Fitting a minibinder to the surface of YoeB

A phenylalanine on a strand near the N terminus marked the binding site on the target, the bacterial putative mRNA interferase YoeB. Around it, strands and helices offered nonpolar side chains, exposed backbone, lysines and glutamates to a 90-residue minibinder.

Target sequence: MSYHLEFSDQTKIDIAFHKKAGDKAILKKLNSLLEELSEHPRTGTGQIEILKYYAEETFSRRINREHRLIYRIREETVQVLVLSAYGHY

Starting binder sequence: MSELEKLKAILKKRQRKILKRVHKILKFEVKNAPKKYKKAYKEVYEMAKELLKKDLNYDDFNKSYMKIIRAKNRIRIDLLLFGKPDELNQ

This is the structural model for those sequences.
């Protein structure tokens, strides 16, 4: 099943930052992770974690040591909403 | 009708509803995407438009449906990661 991807305004800002920084490794990893999200959002690379702080089920995948890809899965509409791609805590 | 055929009918009906929403998104992108990507979006938009007109069995509908969703995602990922920053704010 293929999910259609949507990107928050924050994600667009985060990716623009990585592009301006010239970090090709991060962009290559993001390309791989986003492809995985579109085909299998619950499995794959990046040490997937479910973040317990959010009221809605929210997932984290590791981009590198410093950065995480944060996203939600909307099964009813077969969507993945990508929330951010910068930082971690 | 077998239970398998009943399930396929339900899935096809759901996929058709999703495709109608995706078709509207594609229509918006054809109009509003950066010039470099408009042709690619238009091709996928036409695929979605034509699939919506057809009465296919589930297996053929699903095959075309998945092709459309994958193509849309690829265009969007390419634009986001490798397009110019100004092109992302459409």
């Amino acid at each position: 099943m293929s999910y259609h991807l949507e990107f928050s305004d924050q994600t667009k800002i985060d990716i623009a930052f990585h592009k301006k920084a010239g970090d090709k490794a991060i962009l290559k990893k993001l390309n791989s992770l986003l492809e995985e999200l579109s085909e299998h959002p619950r499995t794959g690379t990046g040490q997937i974690e479910i973040l317990k702080y959010y009221a809605e089920e929210t997932f984290s995948r590791r981009i590198n040591r410093e950065h995480r890809l944060i996203y939600r899965i909307r099964e009813e509409t077969v969507q993945v909403l990508v929330l951010s791609a910068y930082g971690h805590y | 009708m077998s239970e398998l055929e009943k399930l396929k009918a339900i899935l096809k009906k759901r996929q058709r509803k999703i495709l109608k929403r995706v078709h509207k998104i594609l229509k918006f992108e054809v109009k509003n995407a950066p010039k470099k990507y408009k042709k690619a979006y238009k091709e996928v938009y036409e695929m979605a438009k034509e699939l919506l007109k057809k009465d296919l069995n589930y297996d053929d509908f699903n095959k075309s449906y998945m092709k459309i969703i994958r193509a849309k995602n690829r265009i969007r990922i390419d634009l986001l990661l490798f397009g110019k920053p100004d092109e992302l704010n459409q």

All structures were computed rather than measured, as was every verdict on whether a mutation helped, hurt or preserved binding. In the starting model, binder helix 3 supplied most of the interface, from I69 to L81, while helix 1 reached target T77 and V78. Each round mutated the incumbent, the best design so far, and was ranked against it.

In round 1, I18→E/R74→V likely disfavored complex formation, and by a wide margin. Binder I18, in helix 1, had rested against target V78, while R74, in helix 3, had hydrogen-bonded to target N31 and formed a salt bridge with target E35. The variant could not be placed reliably on the target. A charge beside a nonpolar valine may have been costly, as may the loss of the arginine's polar contacts, but the two effects could not be separated.

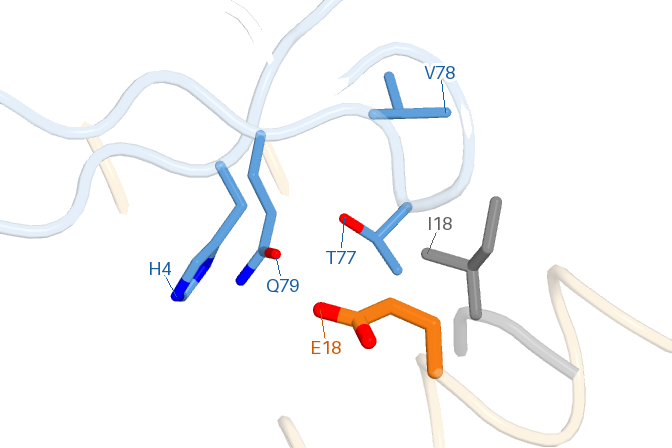
Binder I18→E is shown with the old side chain in gray, the new one in orange, and target H4, T77, V78 and Q79 in blue. These views use one predicted model apiece and draw its polar contacts as dashes; some don't hold up in repeat predictions, and the text doesn't count them.

Introducing L80→M in round 2 was predicted to leave binding to the target intact. The helix 3 leucine had lain against target F7 and I15, with a hydrogen bond from its backbone to target K19. Methionine preserved these contacts and also reached target K12. One flexible nonpolar side chain apparently served about as well as another, and the starting design remained the incumbent.

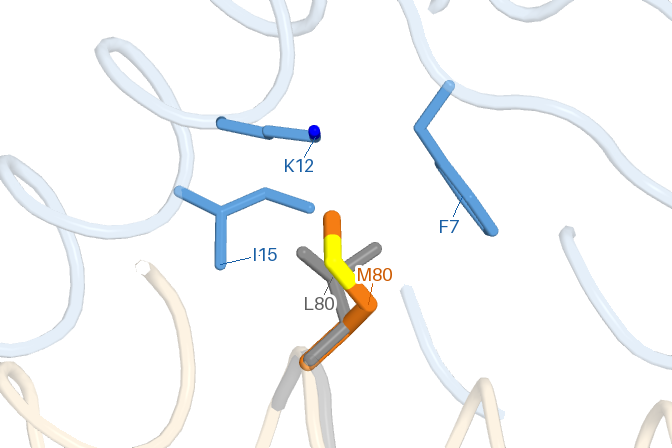
Binder L80→M is shown beside target F7, K12 and I15.

In round 3, L81→P sharply weakened predicted binding. Binder L81, near the end of helix 3, had nestled among target I15, L30, N31 and L34, and no dependable arrangement of the complex emerged with proline. Proline has less reach than leucine and lacks the backbone amide hydrogen used in helical bonding, so it may have harmed both the packing and the helix.

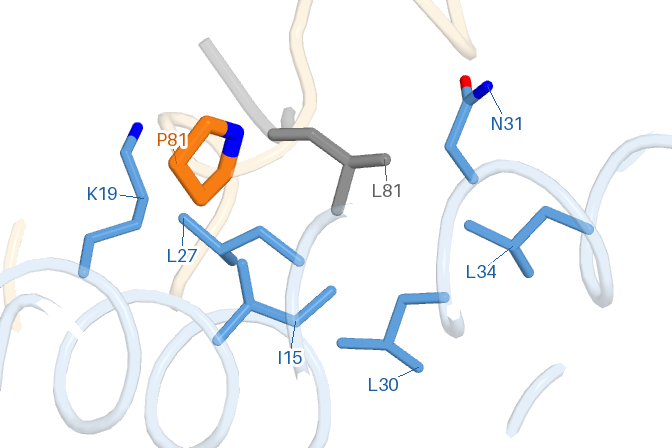
Binder L81→P is laid onto the earlier design's pose, near target I15, L30, N31 and L34.

Round 4 tested R70→K/N73→S, which likely disfavored complex formation. In helix 3, lysine kept the salt bridge from binder position 70 to target E39 but lost the hydrogen bond to target S2. Binder N73 had hydrogen-bonded to the backbone of target Y3 and L5 and leaned on L5, whereas serine only grazed target Y3 and S38. Serine was probably too short to replace the amide, although either mutation could have contributed. Neither was kept.

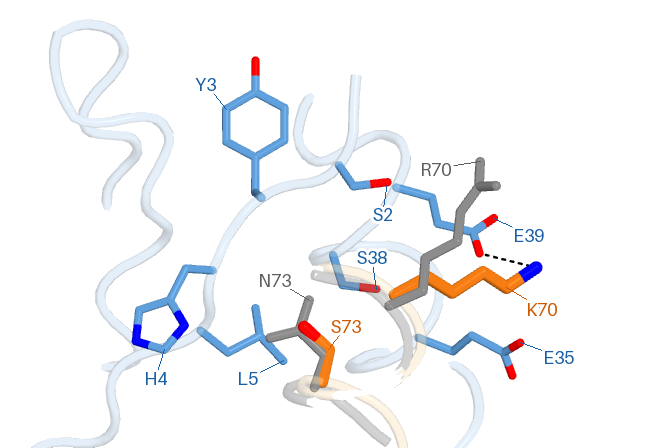
Binder R70→K/N73→S is shown with target residues including S2, Y3, L5, S38 and E39.

Introducing R70→H in round 5 was expected to leave binding essentially unchanged. Histidine gave up the arginine's links to target S2 and E39 and hydrogen-bonded to target E35 instead, while binder N73 gained contact with target S38. The incumbent stayed. This tolerance at position 70 suggested that N73→S had been the costlier half of round 4, though it was not tested alone.

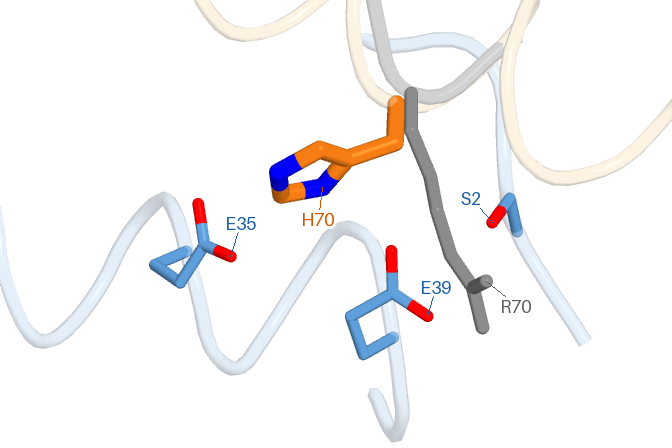
Binder R70→H is shown near target S2, E35 and E39.

In round 6, L81→Y greatly weakened modelled binding. Where leucine had fitted against target I15, L30, N31 and L34, tyrosine yielded no trustworthy model of the complex. Tyrosine sits in a helix far more easily than proline, so backbone disruption seemed unlikely to explain both results. More plausibly, this patch needed a nonpolar side chain of about leucine's size and shape.

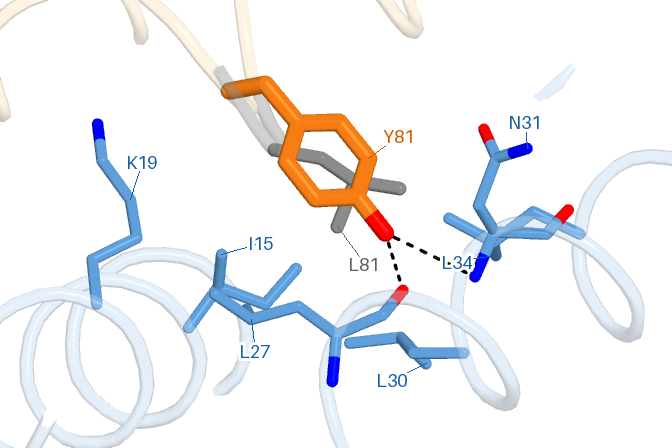
Binder L81→Y is shown among target I15, K19, L27, L30, N31 and L34.

F82→Y, in round 7, likely left complex formation unaffected. Binder F82, at the end of helix 3, had only brushed target K19, L27 and N31. Tyrosine did the same and also skimmed target K28. At this loosely engaged edge, an added hydroxyl seemed to have little to gain or disturb, and phenylalanine was retained.

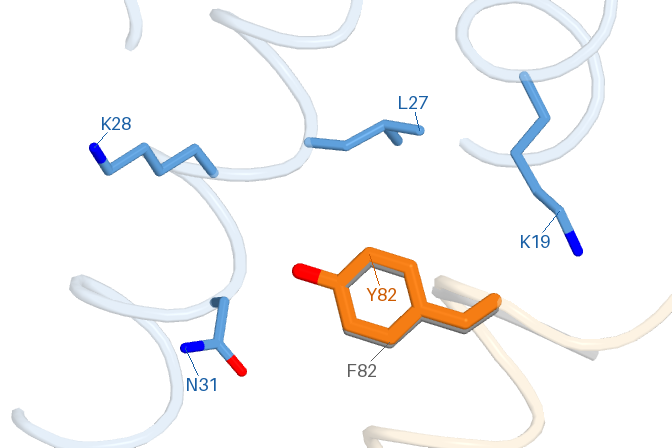
Binder F82→Y is shown beside target K19, L27, K28 and N31.

Introducing G83→Q in round 8 was predicted to preserve binding at about the same level. Binder G83, in the loop after helix 3, had hydrogen-bonded through its backbone to target K19. Glutamine kept that bond, which needs no particular side chain. Elsewhere, binder V22 settled against target H4, but the variant did not displace the incumbent.

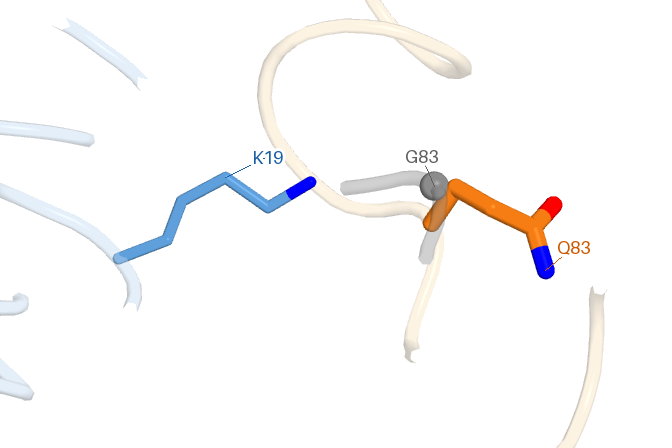
Binder G83→Q is shown next to target K19.

In round 9, L81→Q/L88→Y severely weakened computed binding. Binder L88, in helix 4, had made only glancing contact with target K19, whereas L81 had been seated against target I15, L30, N31 and L34. The variant's position on the target was left uncertain. Given the earlier results at position 81, a polar amide in that largely nonpolar patch was the likelier cause, though a cost from L88→Y could not be excluded.

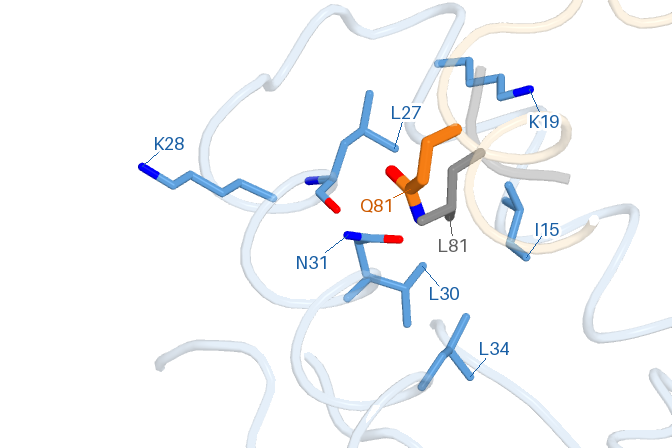
Binder L81→Q is shown with target residues including I15, L30, N31 and L34.

Round 10 tested R76→D, which likely favored complex formation to a large degree. Binder R76, in helix 3, had lain against target F7, but it had also held a positive charge near target K12. Aspartate made only faint contact with target H4, L5 and F7, while binder V22 came to rest on target H4. That V22 contact had brought no evident benefit in round 8, so relief of charge repulsion was the more plausible explanation, apparently outweighing the lost packing. The variant became the incumbent.

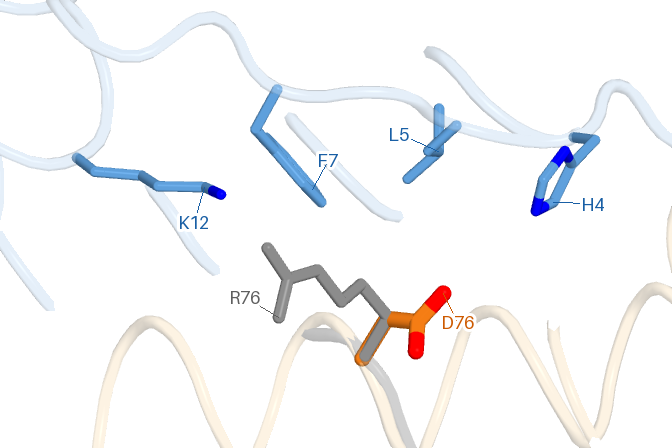
Binder R76→D is shown near target H4, L5, F7 and K12.

Introducing Y65→F/G83→A in round 11 was predicted to raise binding to the target. Neither tyrosine nor phenylalanine at binder position 65, in helix 3, made a consistent target contact, and alanine simply kept the loop's backbone bond to target K19. The contacts therefore did not explain the gain. Alanine may have stiffened the loop, or phenylalanine may have suited the binder's own packing, but neither could be credited alone. Both were carried forward with R76→D.

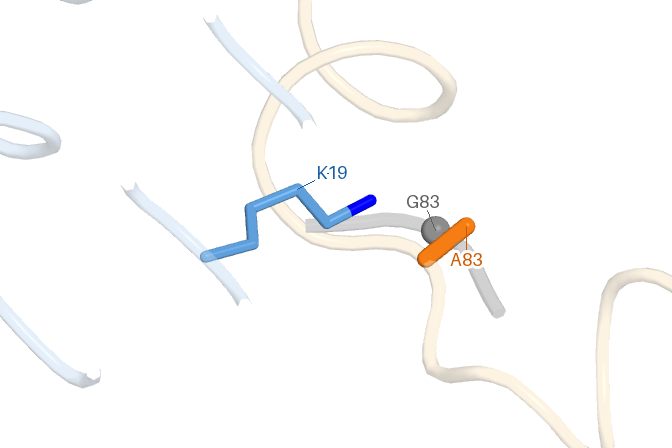
Binder G83→A is shown beside target K19.

In round 12, R21→L/L81→N drastically weakened predicted binding. In the incumbent, R21 of helix 1 formed a salt bridge with target E6, and L81 sat against target I15, L30 and N31. No convincing bound arrangement was found for the variant. Leucine could not supply the salt bridge, and asparagine put a short polar group where every other replacement had fared badly, so both may have contributed.

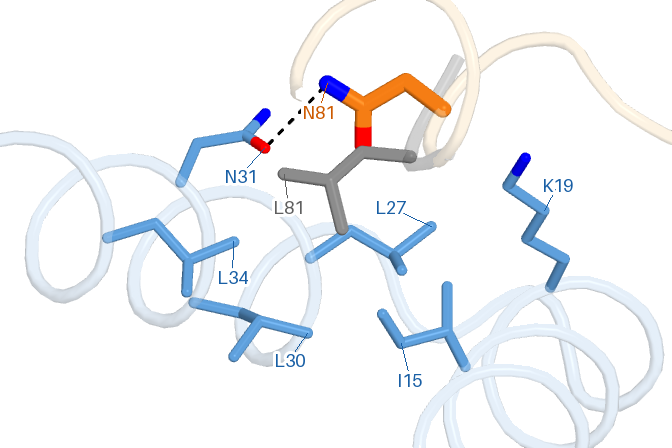
Binder L81→N is shown among target I15, K19, L27, L30, N31 and L34.

M66→L/R74→E, in round 13, likely made little difference to complex formation. In helix 3, leucine kept the methionine's contact with target M1 and added target S2. Glutamate lost the arginine's bonds to target N31 and E35, scarcely reaching the latter. Either those polar contacts were worth less than they looked or the leucine offset their loss. The pair was not adopted.

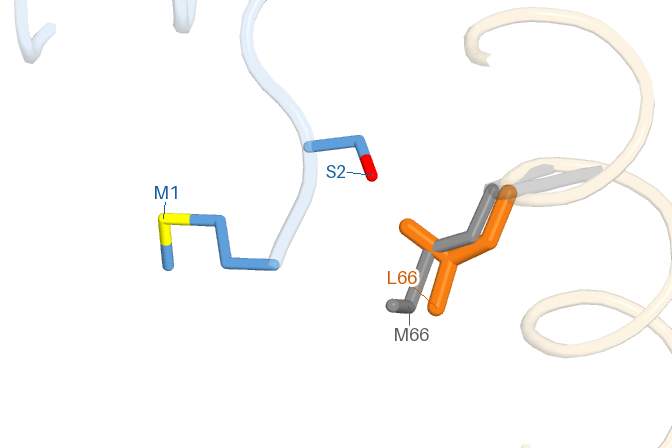
Binder M66→L is shown with target M1 and S2.

Introducing I18→T in round 14 was expected to strengthen binding to the target. In the incumbent, binder I18 rested on target T77 and V78, whereas threonine hydrogen-bonded to the backbone of T77. Binder L11 also gained contact with target M1, binder R14 formed a salt bridge with target E76, and binder F65 met target V78. A smaller, uncharged side chain with a hydroxyl may have let helix 1 settle more favorably against this target loop. The variant became the incumbent.

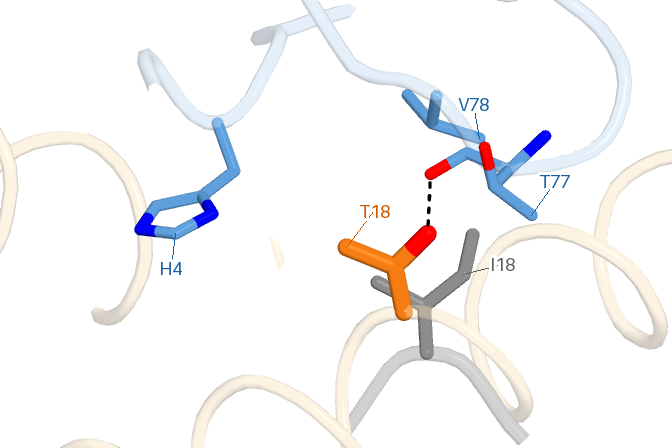
Binder I18→T is shown near target H4, T77 and V78.

In round 15, L7→K/M66→K had no appreciable effect on modelled binding. Binder position 7, in helix 1, made no lasting target contact as either residue. At position 66, methionine had touched target M1 and S2, and lysine kept only S2. The contact with the target's first residue thus seemed dispensable, and the incumbent stood.

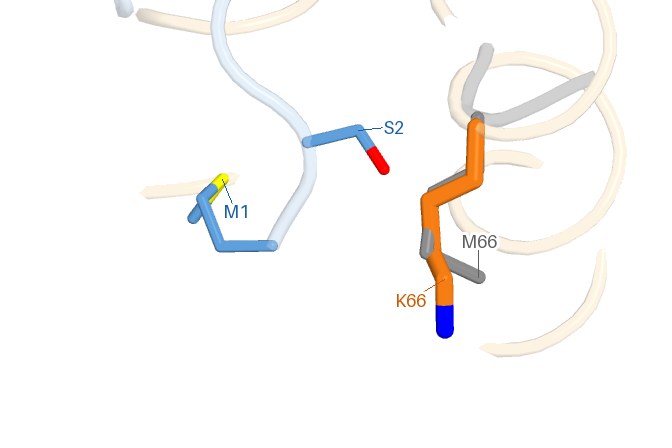
Binder M66→K is shown beside target M1 and S2.

Round 16 tested M66→T/L80→M, which likely left complex formation much as it was. Threonine reduced the packing of binder position 66 against target M1 and S2 to a light touch. Methionine at position 80 kept the contacts with target F7 and I15 and the backbone bond to target K19, but lacked the incumbent's contact with target K12. The result agreed with the earlier tolerance at both positions, and neither mutation was kept.

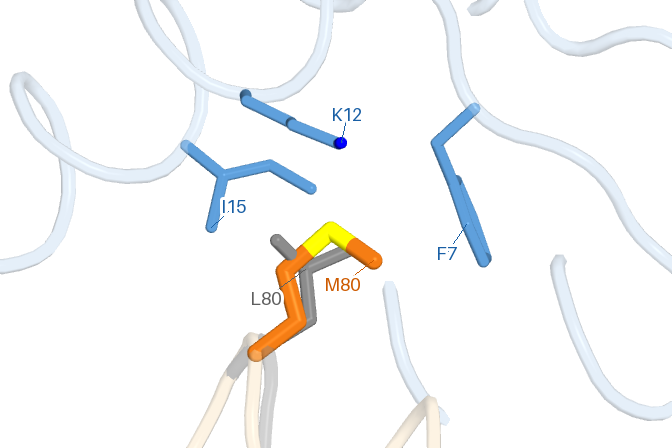
Binder L80→M is shown against target F7, K12 and I15.

The best design overall was the incumbent from round 14, which carried I18→T/Y65→F/R76→D/G83→A. It ranked far above the start in predicted binding, and its interface was modelled with confidence.

Final binder sequence: MSELEKLKAILKKRQRKTLKRVHKILKFEVKNAPKKYKKAYKEVYEMAKELLKKDLNYDDFNKSFMKIIRAKNRIDIDLLLFAKPDELNQ

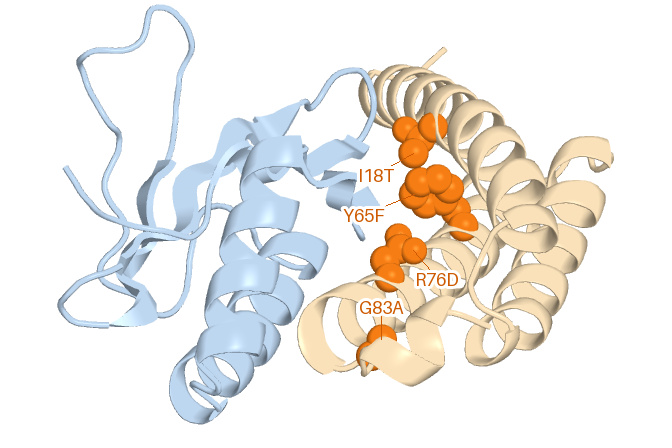
The whole final complex is shown with the target in pale blue, the binder in pale orange, and the side chains that differ from the start as orange spheres.

Taken together, the predictions favored a binder whose helix 3 laid nonpolar I77, L80 and L81 across target L5, F7, I15, L30 and L34. Position 80 accepted leucine or methionine, but position 81 appeared to need leucine: proline and tyrosine fared very poorly alone, as did glutamine and asparagine in paired mutations. Beside this patch, the models favored an asparagine at binder position 73 that could reach the target backbone, and aspartate over arginine at position 76, near target K12.

Around that core, the predictions preferred threonine at binder position 18, bonded to the backbone of target T77, and phenylalanine at 65 together with alanine at 83. Binder positions 66, 70 and 82 were more forgiving, as was 74 in one pairing. The things to avoid were a bulky, polar or helix-breaking residue at 81, a positive charge at 76 and, less certainly, a shortened side chain at 73 or a negative charge at 18.